Antibody recognition of a helix-turn-helix protein

Target, a helix-turn-helix domain-containing protein from Planctomycetota: MNAWKRWLMQNNADNKLLLNVREAAGLLGISRSFLYELTAKPDFPVPPIQIGAKIMFNKRKWLKWIEMDCPKTREKFEQLQKVGK

Starting antibody Fv: VH: EVQLQESGPSLVKPSQTLSLTCSVTGDSVSNNKWSWIRKFPGNKLEYMGYINYSGNTYYHPSLKSRISITRDTSKNQYYLQLNSVTTEDTATYYCASTLSGVWGAGTTVTVSS VL: DIVLTQSPATLSVTPGDSVSLSCRASQSVEILFHWYQQKSHESPRLLIKYTNQLLSGIPSRFSGSGSGTDFTLSINSVETEDFGMYFCQQNRDRQYTFGGGTKLEIK

A model of the two together, with the target as the first chain:
């Protein structure tokens, strides 16, 4: 397997990608400032991941959150995820 | 166990309104995202729209001028209204929760004079 | 509109064969891509959600892969109960569309 294919296997987008603040806000069509305000709440459904001075978000959870019509609380997001089990 | 059952007329005349009911058991209609989907002769599936847990709706753009999806939480039901039907609206209509992957048995509606 | 194109339209196989069903999207749908099975006289059944997440109760011989625009449903060692129609579905940007289906039939 060549180095390019090995890199692709190690970087499977469905399971291993994070979103930065710009990307996460862009998927919602909102400003970065509003995203910071929204995600600062302790019960926000997709908790930020701290990497040094930066915050990032699990892309898979972000997309699922949007697909479920952006529930406002973690409890509701978790409930909606359980209905598919 | 969540179960869905469609009910309504099997024959509707052109220009009339098609009205269908989905009865939900095993879950509350206010707890999930509930869809209407139809299957045309020739096995083509078309997503029509949904009503979510907050009562907000989404409609496919091609149907937006003619479709209405509503719910009644006391009866645990949700509804489809499709106005100004033509013979091209002849299909099997399903209620479904796409988050749960659960579909009703379907009800066949023919639009004919 | 995001169009899903399934190929082939029909797959004729012998039980025990391994098969792959293809679905291509006209635009990237990210992970918001799902597979359904519909057997004769039954309602559609969700097999795989979010590209590769198998639902509870679905046999492990089913798997999903792909990303963006190209997606594959694989069945390792087809069993007689697997014959029927298979549909792909996507819901990016709330634009829910289905593919035209692949019929899996006995050779």
């Amino acid at each position: 397997m060549n180095a390019w294919k090995r890199w692709l296997m190690q970087n499977n987008a469905d399971n291993k990608l994070l979103l930065n603040v710009r990307e996460a806000a862009g998927l919602l069509g909102i400003s970065r400032s509003f995203l910071y305000e929204l995600t600062a709440k302790p019960d926000f459904p997709v908790p930020p991941i701290q990497i040094g001075a930066k915050i990032m978000f699990n892309k898979r959870k972000w997309l699922k959150w949007i697909e479920m019509d952006c529930p406002k609380t973690r409890e509701k997001f978790e409930q909606l995820q359980k209905v598919g089990k | 166990e969540v179960q869905l059952q469609e009910s309504g007329p099997s024959l509707v005349k052109p220009s009339q309104t098609l009205s269908l009911t989905c009865s939900v058991t095993g879950d509350s209609v206010s707890n999930n995202k509930w869809s209407w989907i139809r299957k045309f002769p020739g096995n083509k599936l078309e997503y029509m729209g949904y009503i979510n847990y907050s009562g907000n709706t989404y409609y496919h753009p091609s149907l937006k001028s003619r479709i209405s999806i509503t719910r009644d939480t006391s009866k645990n039901q949700y509804y489809l209204q499709l106005n100004s039907v033509t013979t091209e609206d002849t299909a099997t209509y399903y209620c479904a929760s796409t988050l749960s992957g659960v579909w009703g048995a379907g009800t066949t509606v023919t639009v004919s004079s | 509109d995001i169009v899903l194109t399934q190929s082939p339209a029909t797959l004729s196989v012998t039980p025990g064969d391994s098969v792959s069903l293809s679905c291509r999207a006209s635009q990237s749908v990210e992970i918001l891509f799902h597979w359904y099975q519909q057997k004769s006289h039954e309602s559609p059944r969700l097999l795989i959600k979010y590209t590769n997440q198998l639902l509870s109760g679905i046999p492990s011989r089913f798997s999903g892969s792909g990303s963006g625009t190209d997606f594959t449903l694989s069945i390792n060692s087809v069993e007689t109960e697997d014959f029927g129609m298979y549909f792909c579905q996507q819901n990016r940007d709330r634009q829910y569309t289905f593919g035209g289906g692949t019929k899996l039939e006995i050779k």

The site lay in the target's C-terminal region. The heavy chain (HC) met the loop around Asp69 and the stretch from Lys76 to Val83, while the light chain (LC) lay mainly along the helix bearing Lys59, Arg60, Lys64 and Glu67. Binder residues are marked HC or LC, unmarked residues belong to the target, and numbering is sequential along each chain. All structures and binding effects were computed, not measured. Each candidate was built on the running best and compared with it.

1. HC N32S and LC Y96E replaced residues that only grazed Val83 and Glu67, respectively. The predicted outcome for engagement of the target was a loss. HC Ser32 brushed Leu80 and Val83, LC Glu96 found no steady partner, and the salt bridge from HC Lys33 to Asp69 disappeared. An added carboxylate near Glu67 may have been unwelcome.

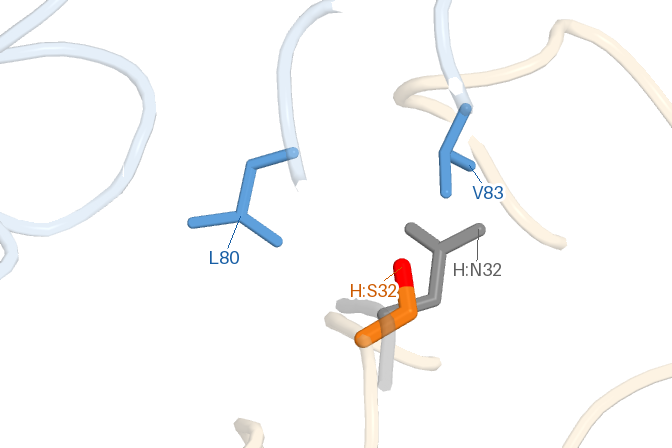
HC N32S beside Leu80 and Val83, with the old side chain gray, the new one orange and target residues blue. Each close-up shows one of several predicted models, with close polar atoms joined by dashes; the text goes by what most predictions agree on, which may be fewer bonds.

2. HC Y53R/S100G changed a tyrosine that lay against Lys76 and Leu80 and hydrogen-bonded to the backbone of Met68 and Asp69, along with a serine bonded to the Val83 backbone. With these installed, the Fv was predicted to be a far inferior binder. It could not be placed reliably on the target, so any explanation is tentative, but arginine would have brought positive charge toward Lys76.

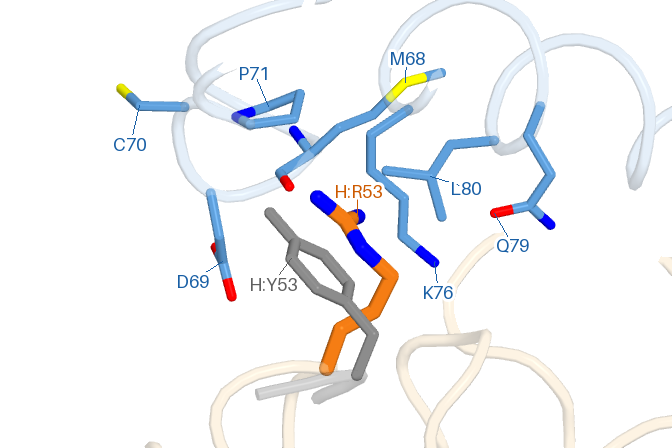
HC Y53R, laid onto the earlier design's pose, with Met68, Asp69, Lys76 and Leu80.

3. LC K49S/Y50W/N91Y replaced a lysine bonded to the Gly84 backbone, a tyrosine bonded to Arg60 and Glu67, and an asparagine also bonded to Glu67. The candidate was classed as affinity-reducing in the model. LC Ser49 lost contact, LC Trp50 rested on Leu63 and Lys64, and LC Tyr91 rested on Glu67. HC Asn31 gained a hydrogen bond to Gln79, but the loss of polar contacts across the LC probably counted for more.

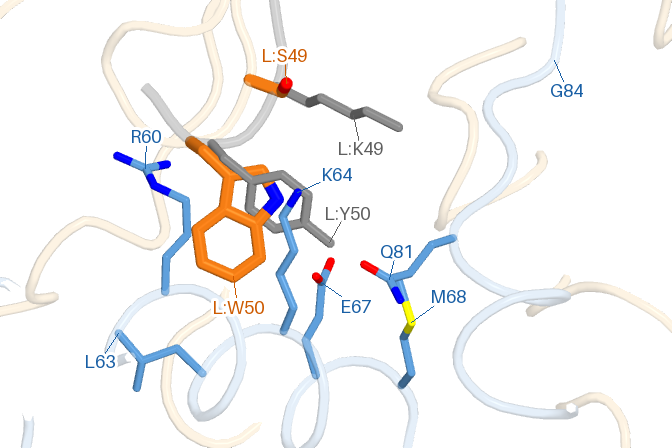
LC K49S/Y50W with Arg60, Leu63, Lys64, Glu67 and Gly84.

4. HC S54E and LC N52D replaced a serine with no steady partner and an asparagine hydrogen-bonded to Arg60. The computed result was an improvement in engagement. HC Glu54 formed a salt bridge with Lys72, and LC Asp52 formed one with Arg60. Matching acids to these basic residues was the likely benefit, and the pair entered the running best.

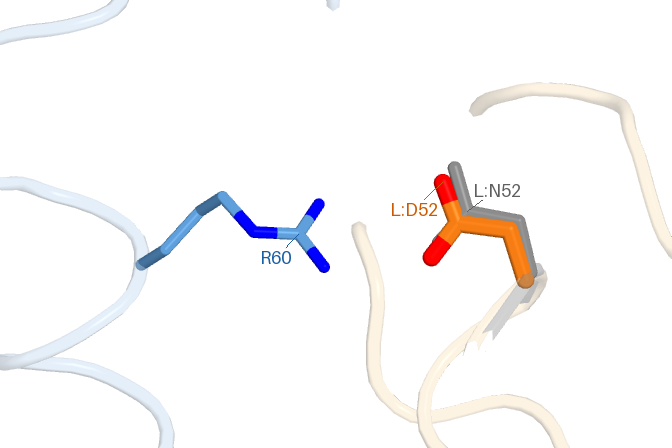
LC N52D beside Arg60, with the old binder laid onto the new pose.

5. HC K33R and LC N91V altered a lysine that paired with Asp69 and bonded to the Glu67 backbone, and an asparagine hydrogen-bonded to Glu67. With both installed, the Fv was expected to be a superior binder. HC Arg33 kept the lysine's polar contacts and added a salt bridge to Glu67. LC Val91 still lay against Glu67, which gained a hydrogen bond from LC Tyr96. The broad guanidinium group plausibly bridged the neighbouring acids better than an amine could. Both substitutions were carried forward.

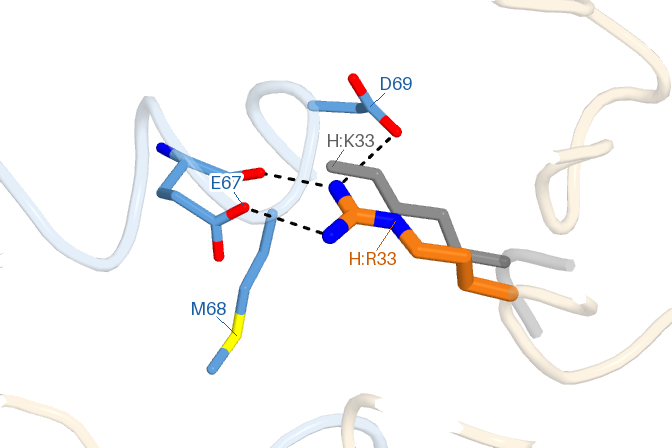
HC K33R with Glu67, Met68 and Asp69.

6. LC E30N/K49N removed a glutamate that paired with Lys59 but sat near Asp14, and a lysine then bonded to the Gln81 backbone. The prediction was affinity-neutral. LC Asn30 retained the contact with Leu63, and LC Asn49 just reached Val83. Relief of repulsion from Asp14 may have offset the lost bonds. The running best stood.

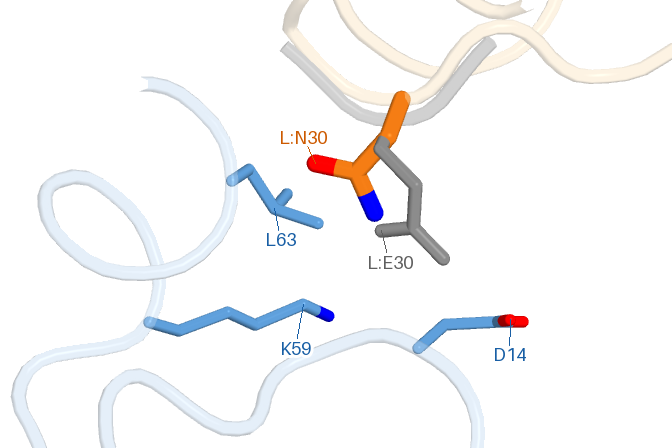
LC E30N with Asp14, Lys59 and Leu63.

7. HC N31V/Y53F changed an asparagine whose backbone bonded to Lys76 and Gln79, and removed the hydroxyl with which HC Tyr53 reached the Met68 and Asp69 backbone. Predicted engagement was essentially unchanged. HC Val31 preserved the backbone bonds, and HC Phe53 still nestled against Asp69, Pro71, Lys76 and Leu80, suggesting that the ring mattered more than its hydroxyl. Neither substitution was kept.

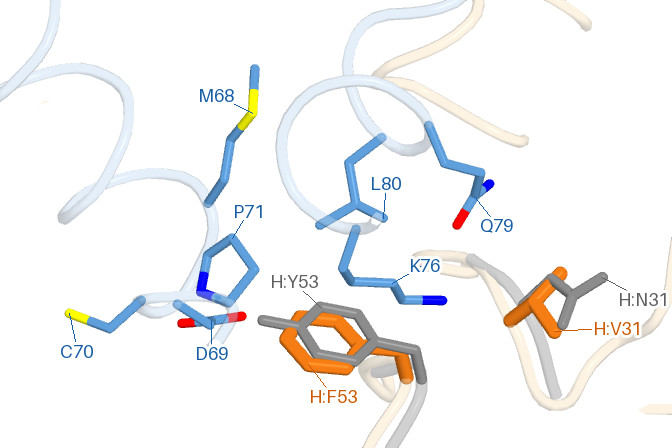
HC N31V/Y53F with Asp69, Pro71, Lys76, Gln79 and Leu80.

8. HC Y53L and LC V91L exchanged that same ring for a branched chain and enlarged the valine touching Glu67. The resulting Fv was modelled as an inferior binder. HC Leu53 reached Lys76 and Leu80 but no longer Asp69 or Pro71, and the HC Asn31 backbone bond to Gln79 was lost. LC Leu91 stayed against Glu67. Leucine probably covered too little of the surface that the ring had spanned.

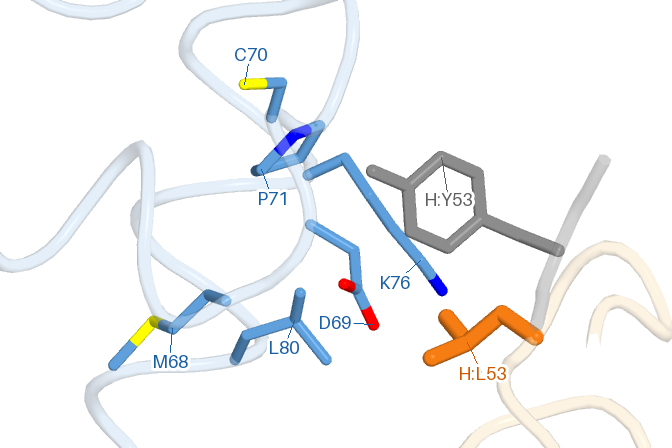
HC Y53L with Asp69, Pro71, Lys76 and Leu80.

9. HC N31I/L99D and LC R94K replaced the asparagine backbone-bonded to Lys76 and Gln79, a leucine resting on Met68 and Leu80, and an arginine paired with Asp69. The computed classification was affinity-enhancing, and all three joined the running best. LC Lys94 kept the salt bridge and added a bond to the Glu67 backbone, while HC Ile31 retained the bond to Lys76. HC Asn32 now bonded to Gln79, HC Arg33 met Met68, and HC Tyr58 met Asp69. These gains may have outweighed an awkward placement of HC Asp99, which touched Val83 but lay near the like-charged Glu67.

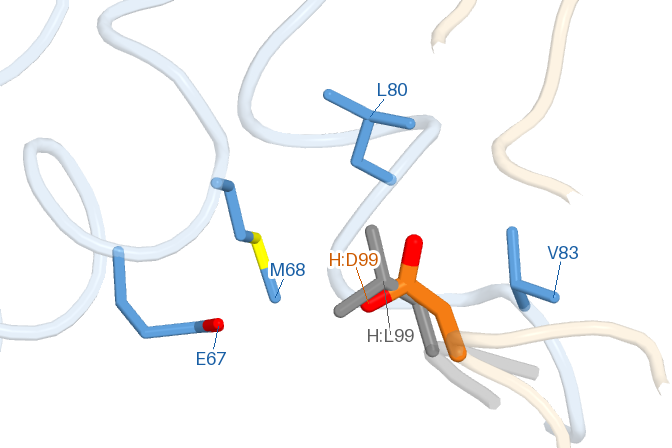
HC L99D with Glu67, Met68, Leu80 and Val83.

10. HC Y50H/N52R altered two residues that each touched and hydrogen-bonded to Asp69. The outcome was a predicted loss of engagement. HC His50 kept only the hydrogen bond, and HC Arg52 bonded to the Asp69 backbone without forming a salt bridge. HC Tyr53 lost its hold on Met68 and Asp69, suggesting that the new side chains disturbed a close fit around this loop.

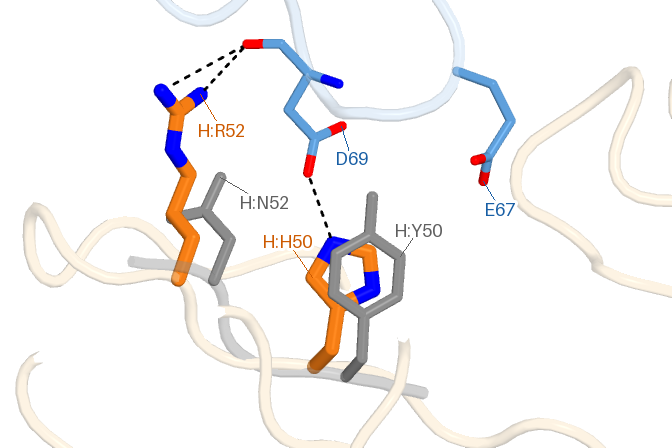
HC Y50H/N52R with Glu67 and Asp69.

11. HC R33K and LC V91N restored the starting residues in place of the arginine spanning Glu67 and Asp69 and the valine beside Glu67. The Fv was then expected to be a much inferior binder. LC Asn91 regained its hydrogen bond, but HC Lys33 paired only with Glu67. HC Tyr53 and HC Tyr58 no longer lay against Asp69, and HC Asn32 released Gln79. The arginine and valine together appeared to support the surrounding contacts.

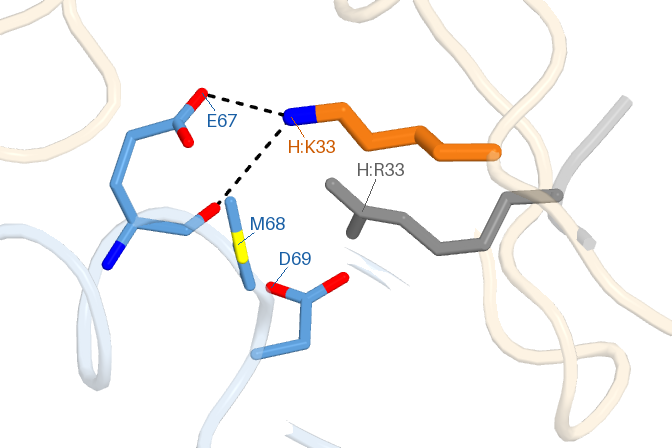
HC R33K with Glu67, Met68 and Asp69.

12. HC S97K/D99T and LC K49R changed a serine and an aspartate adjoining Val83, and a lysine now bonded to its backbone. The model classed this candidate as affinity-reducing. HC Thr99 bonded to the backbone of Leu80 and LC Arg49 to that of Gln81, while HC Lys97 found no partner. LC Leu55 and LC Ser56 lost Gly84, and HC Arg33 lost Met68. A rearranged target tail may have cost more than the new bonds supplied.

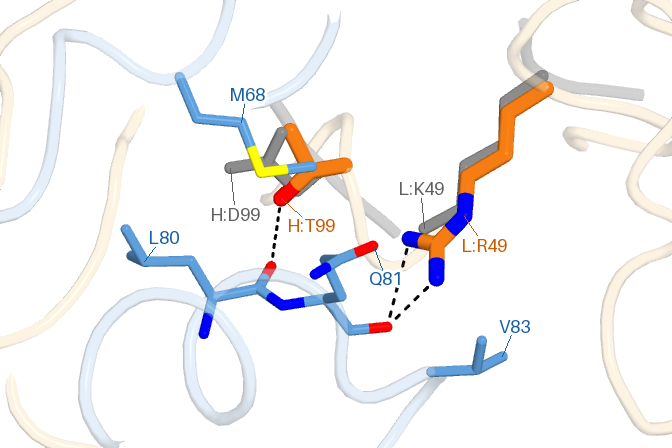
HC D99T and LC K49R with Met68, Leu80, Gln81 and Val83.

13. HC Y58L and LC I31F/Q53R replaced a tyrosine against Asp69, an isoleucine against Arg60, and a glutamine skimming Arg60 and Lys64. Computed engagement stayed about the same, as did the running best. LC Phe31 spread across Arg60, Leu63 and Lys64. That gain was perhaps cancelled because HC Leu58 lost contact, LC Leu32 left Leu63, and LC Arg53 faced the positive charges of Arg60, Lys64 and Lys85.

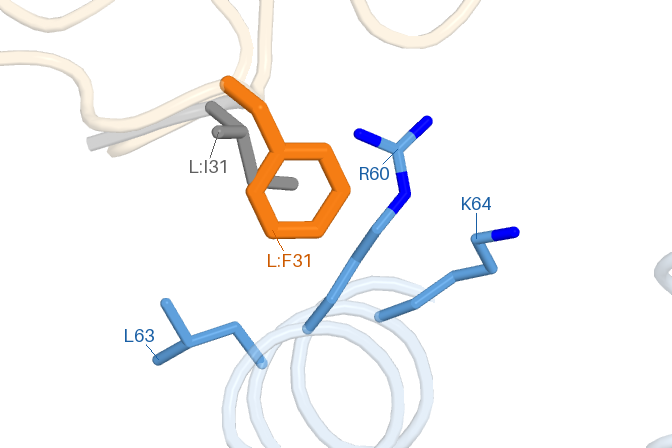
LC I31F with Arg60, Leu63 and Lys64.

14. HC E54Q and LC S56N neutralized the partner of Lys72 and changed a serine that touched Lys85 and bonded backbone to backbone with Gly84. The Fv was predicted to be an equivalent binder. LC Asn56 kept the serine's contacts, whereas HC Gln54 only brushed Lys72, suggesting that this salt bridge contributed little. Neither substitution was adopted.

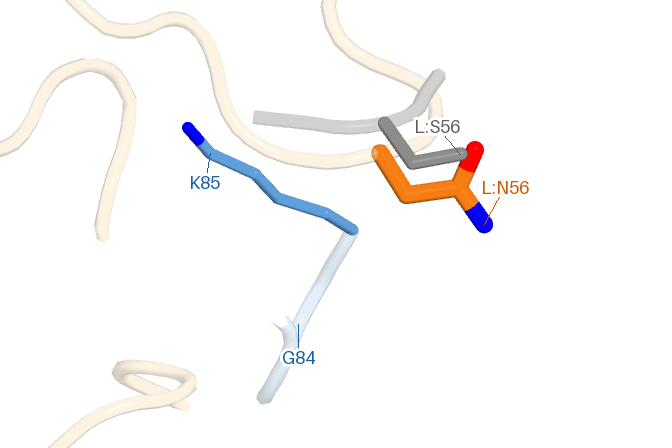
LC S56N with Gly84 and Lys85.

15. HC I31N/Y53S and LC I31Q put polar residues in place of the HC isoleucine backbone-bonded to Lys76, the ring between Asp69 and Leu80, and the LC isoleucine against Arg60. The predicted effect was affinity-reducing. HC Asn31 lost contact, HC Ser53 and LC Gln31 scarcely reached the target, and HC Arg33 no longer paired with Asp69. Lost nonpolar surface was the likely cause, and a new bond from LC Gln53 to Lys64 did not compensate.

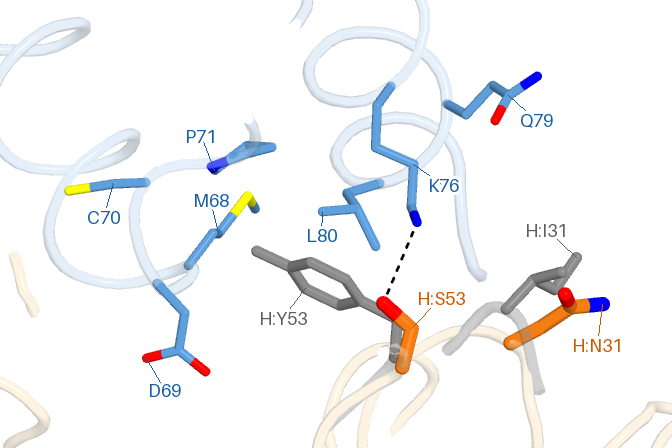
HC I31N/Y53S with Asp69, Pro71, Lys76, Gln79 and Leu80.

16. HC Y53D/Y58G removed two rings that lay against Asp69, the first also covering Pro71, Lys76 and Leu80. Modelled engagement declined. HC Asp53 formed a salt bridge with Lys76, but HC Gly58 touched nothing, and the links from HC Arg33 to Asp69, HC Ile31 to Lys76 and HC Asn32 to Gln79 vanished. A new charge pair apparently could not replace the aromatic packing.

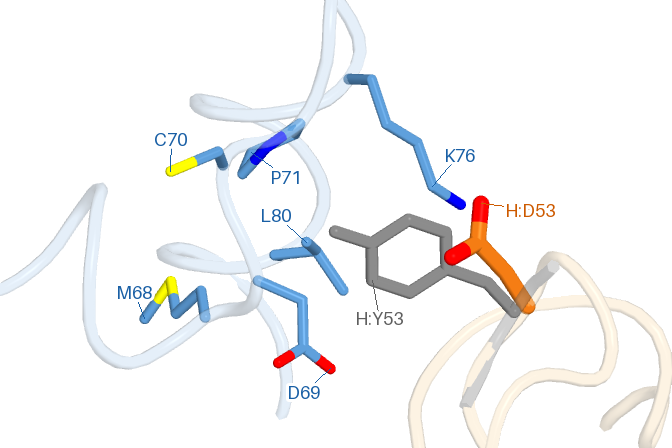
HC Y53D with Asp69, Pro71, Lys76 and Leu80.

17. HC R33K and LC Q53E changed the arginine bridging Glu67 and Asp69 and the glutamine at the edge of Arg60 and Lys64. With these installed, the Fv was predicted to be an inferior binder. LC Glu53 formed salt bridges with Arg60, Lys64 and Lys85, yet HC Lys33 retained only its pairing with Glu67, and bonds to Gln79 and Val83 were lost. Since LC Val91 remained, this strengthened the inference that the arginine itself mattered.

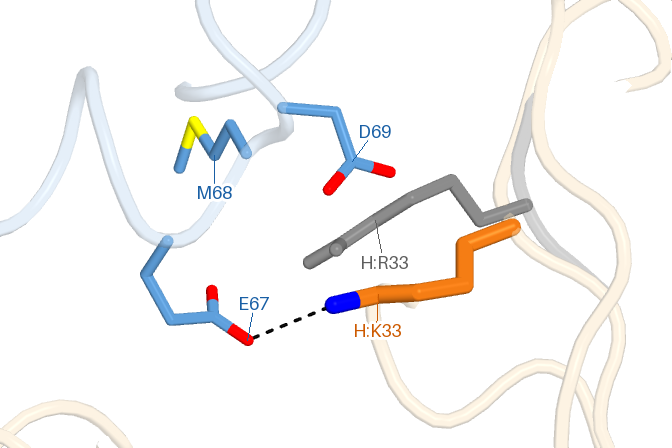
HC R33K with Glu67, Met68 and Asp69.

The overall best was candidate 9, carrying HC N31I/K33R/S54E/L99D and LC N52D/N91V/R94K. It had a confidently modelled interface and was predicted to bind far better than the starting Fv.

Its sequence: VH: EVQLQESGPSLVKPSQTLSLTCSVTGDSVSINRWSWIRKFPGNKLEYMGYINYEGNTYYHPSLKSRISITRDTSKNQYYLQLNSVTTEDTATYYCASTDSGVWGAGTTVTVSS VL: DIVLTQSPATLSVTPGDSVSLSCRASQSVEILFHWYQQKSHESPRLLIKYTDQLLSGIPSRFSGSGSGTDFTLSINSVETEDFGMYFCQQVRDKQYTFGGGTKLEIK

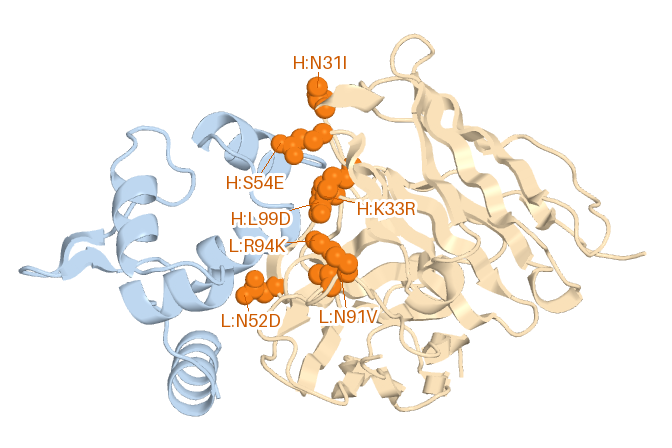
The final complex, with the target pale blue, the binder pale orange and side chains that differ from the start as orange spheres.

The predictions favored a binder centred on Glu67 and Asp69, although no substitution was tested alone. These acids were best served by arginine at HC 33 with valine at LC 91, supported by LC Lys94 and by hydrogen bonds from HC Tyr50, HC Asn52, LC Tyr50 and LC Tyr96. The surface formed by Pro71, Lys76 and Leu80 favored an aromatic ring at HC 53, either tyrosine or phenylalanine. Arg60 suited an acid at LC 52 and a nonpolar residue at LC 31, whereas the charges facing Lys59 and Lys72 appeared dispensable.

The predictions argued against small, aliphatic or charged residues at HC 53, a return to lysine at HC 33, and combinations that loosened the fit around Asp69 or released Gly84. New salt bridges at the margin did not rescue candidates that had lost contacts at the centre.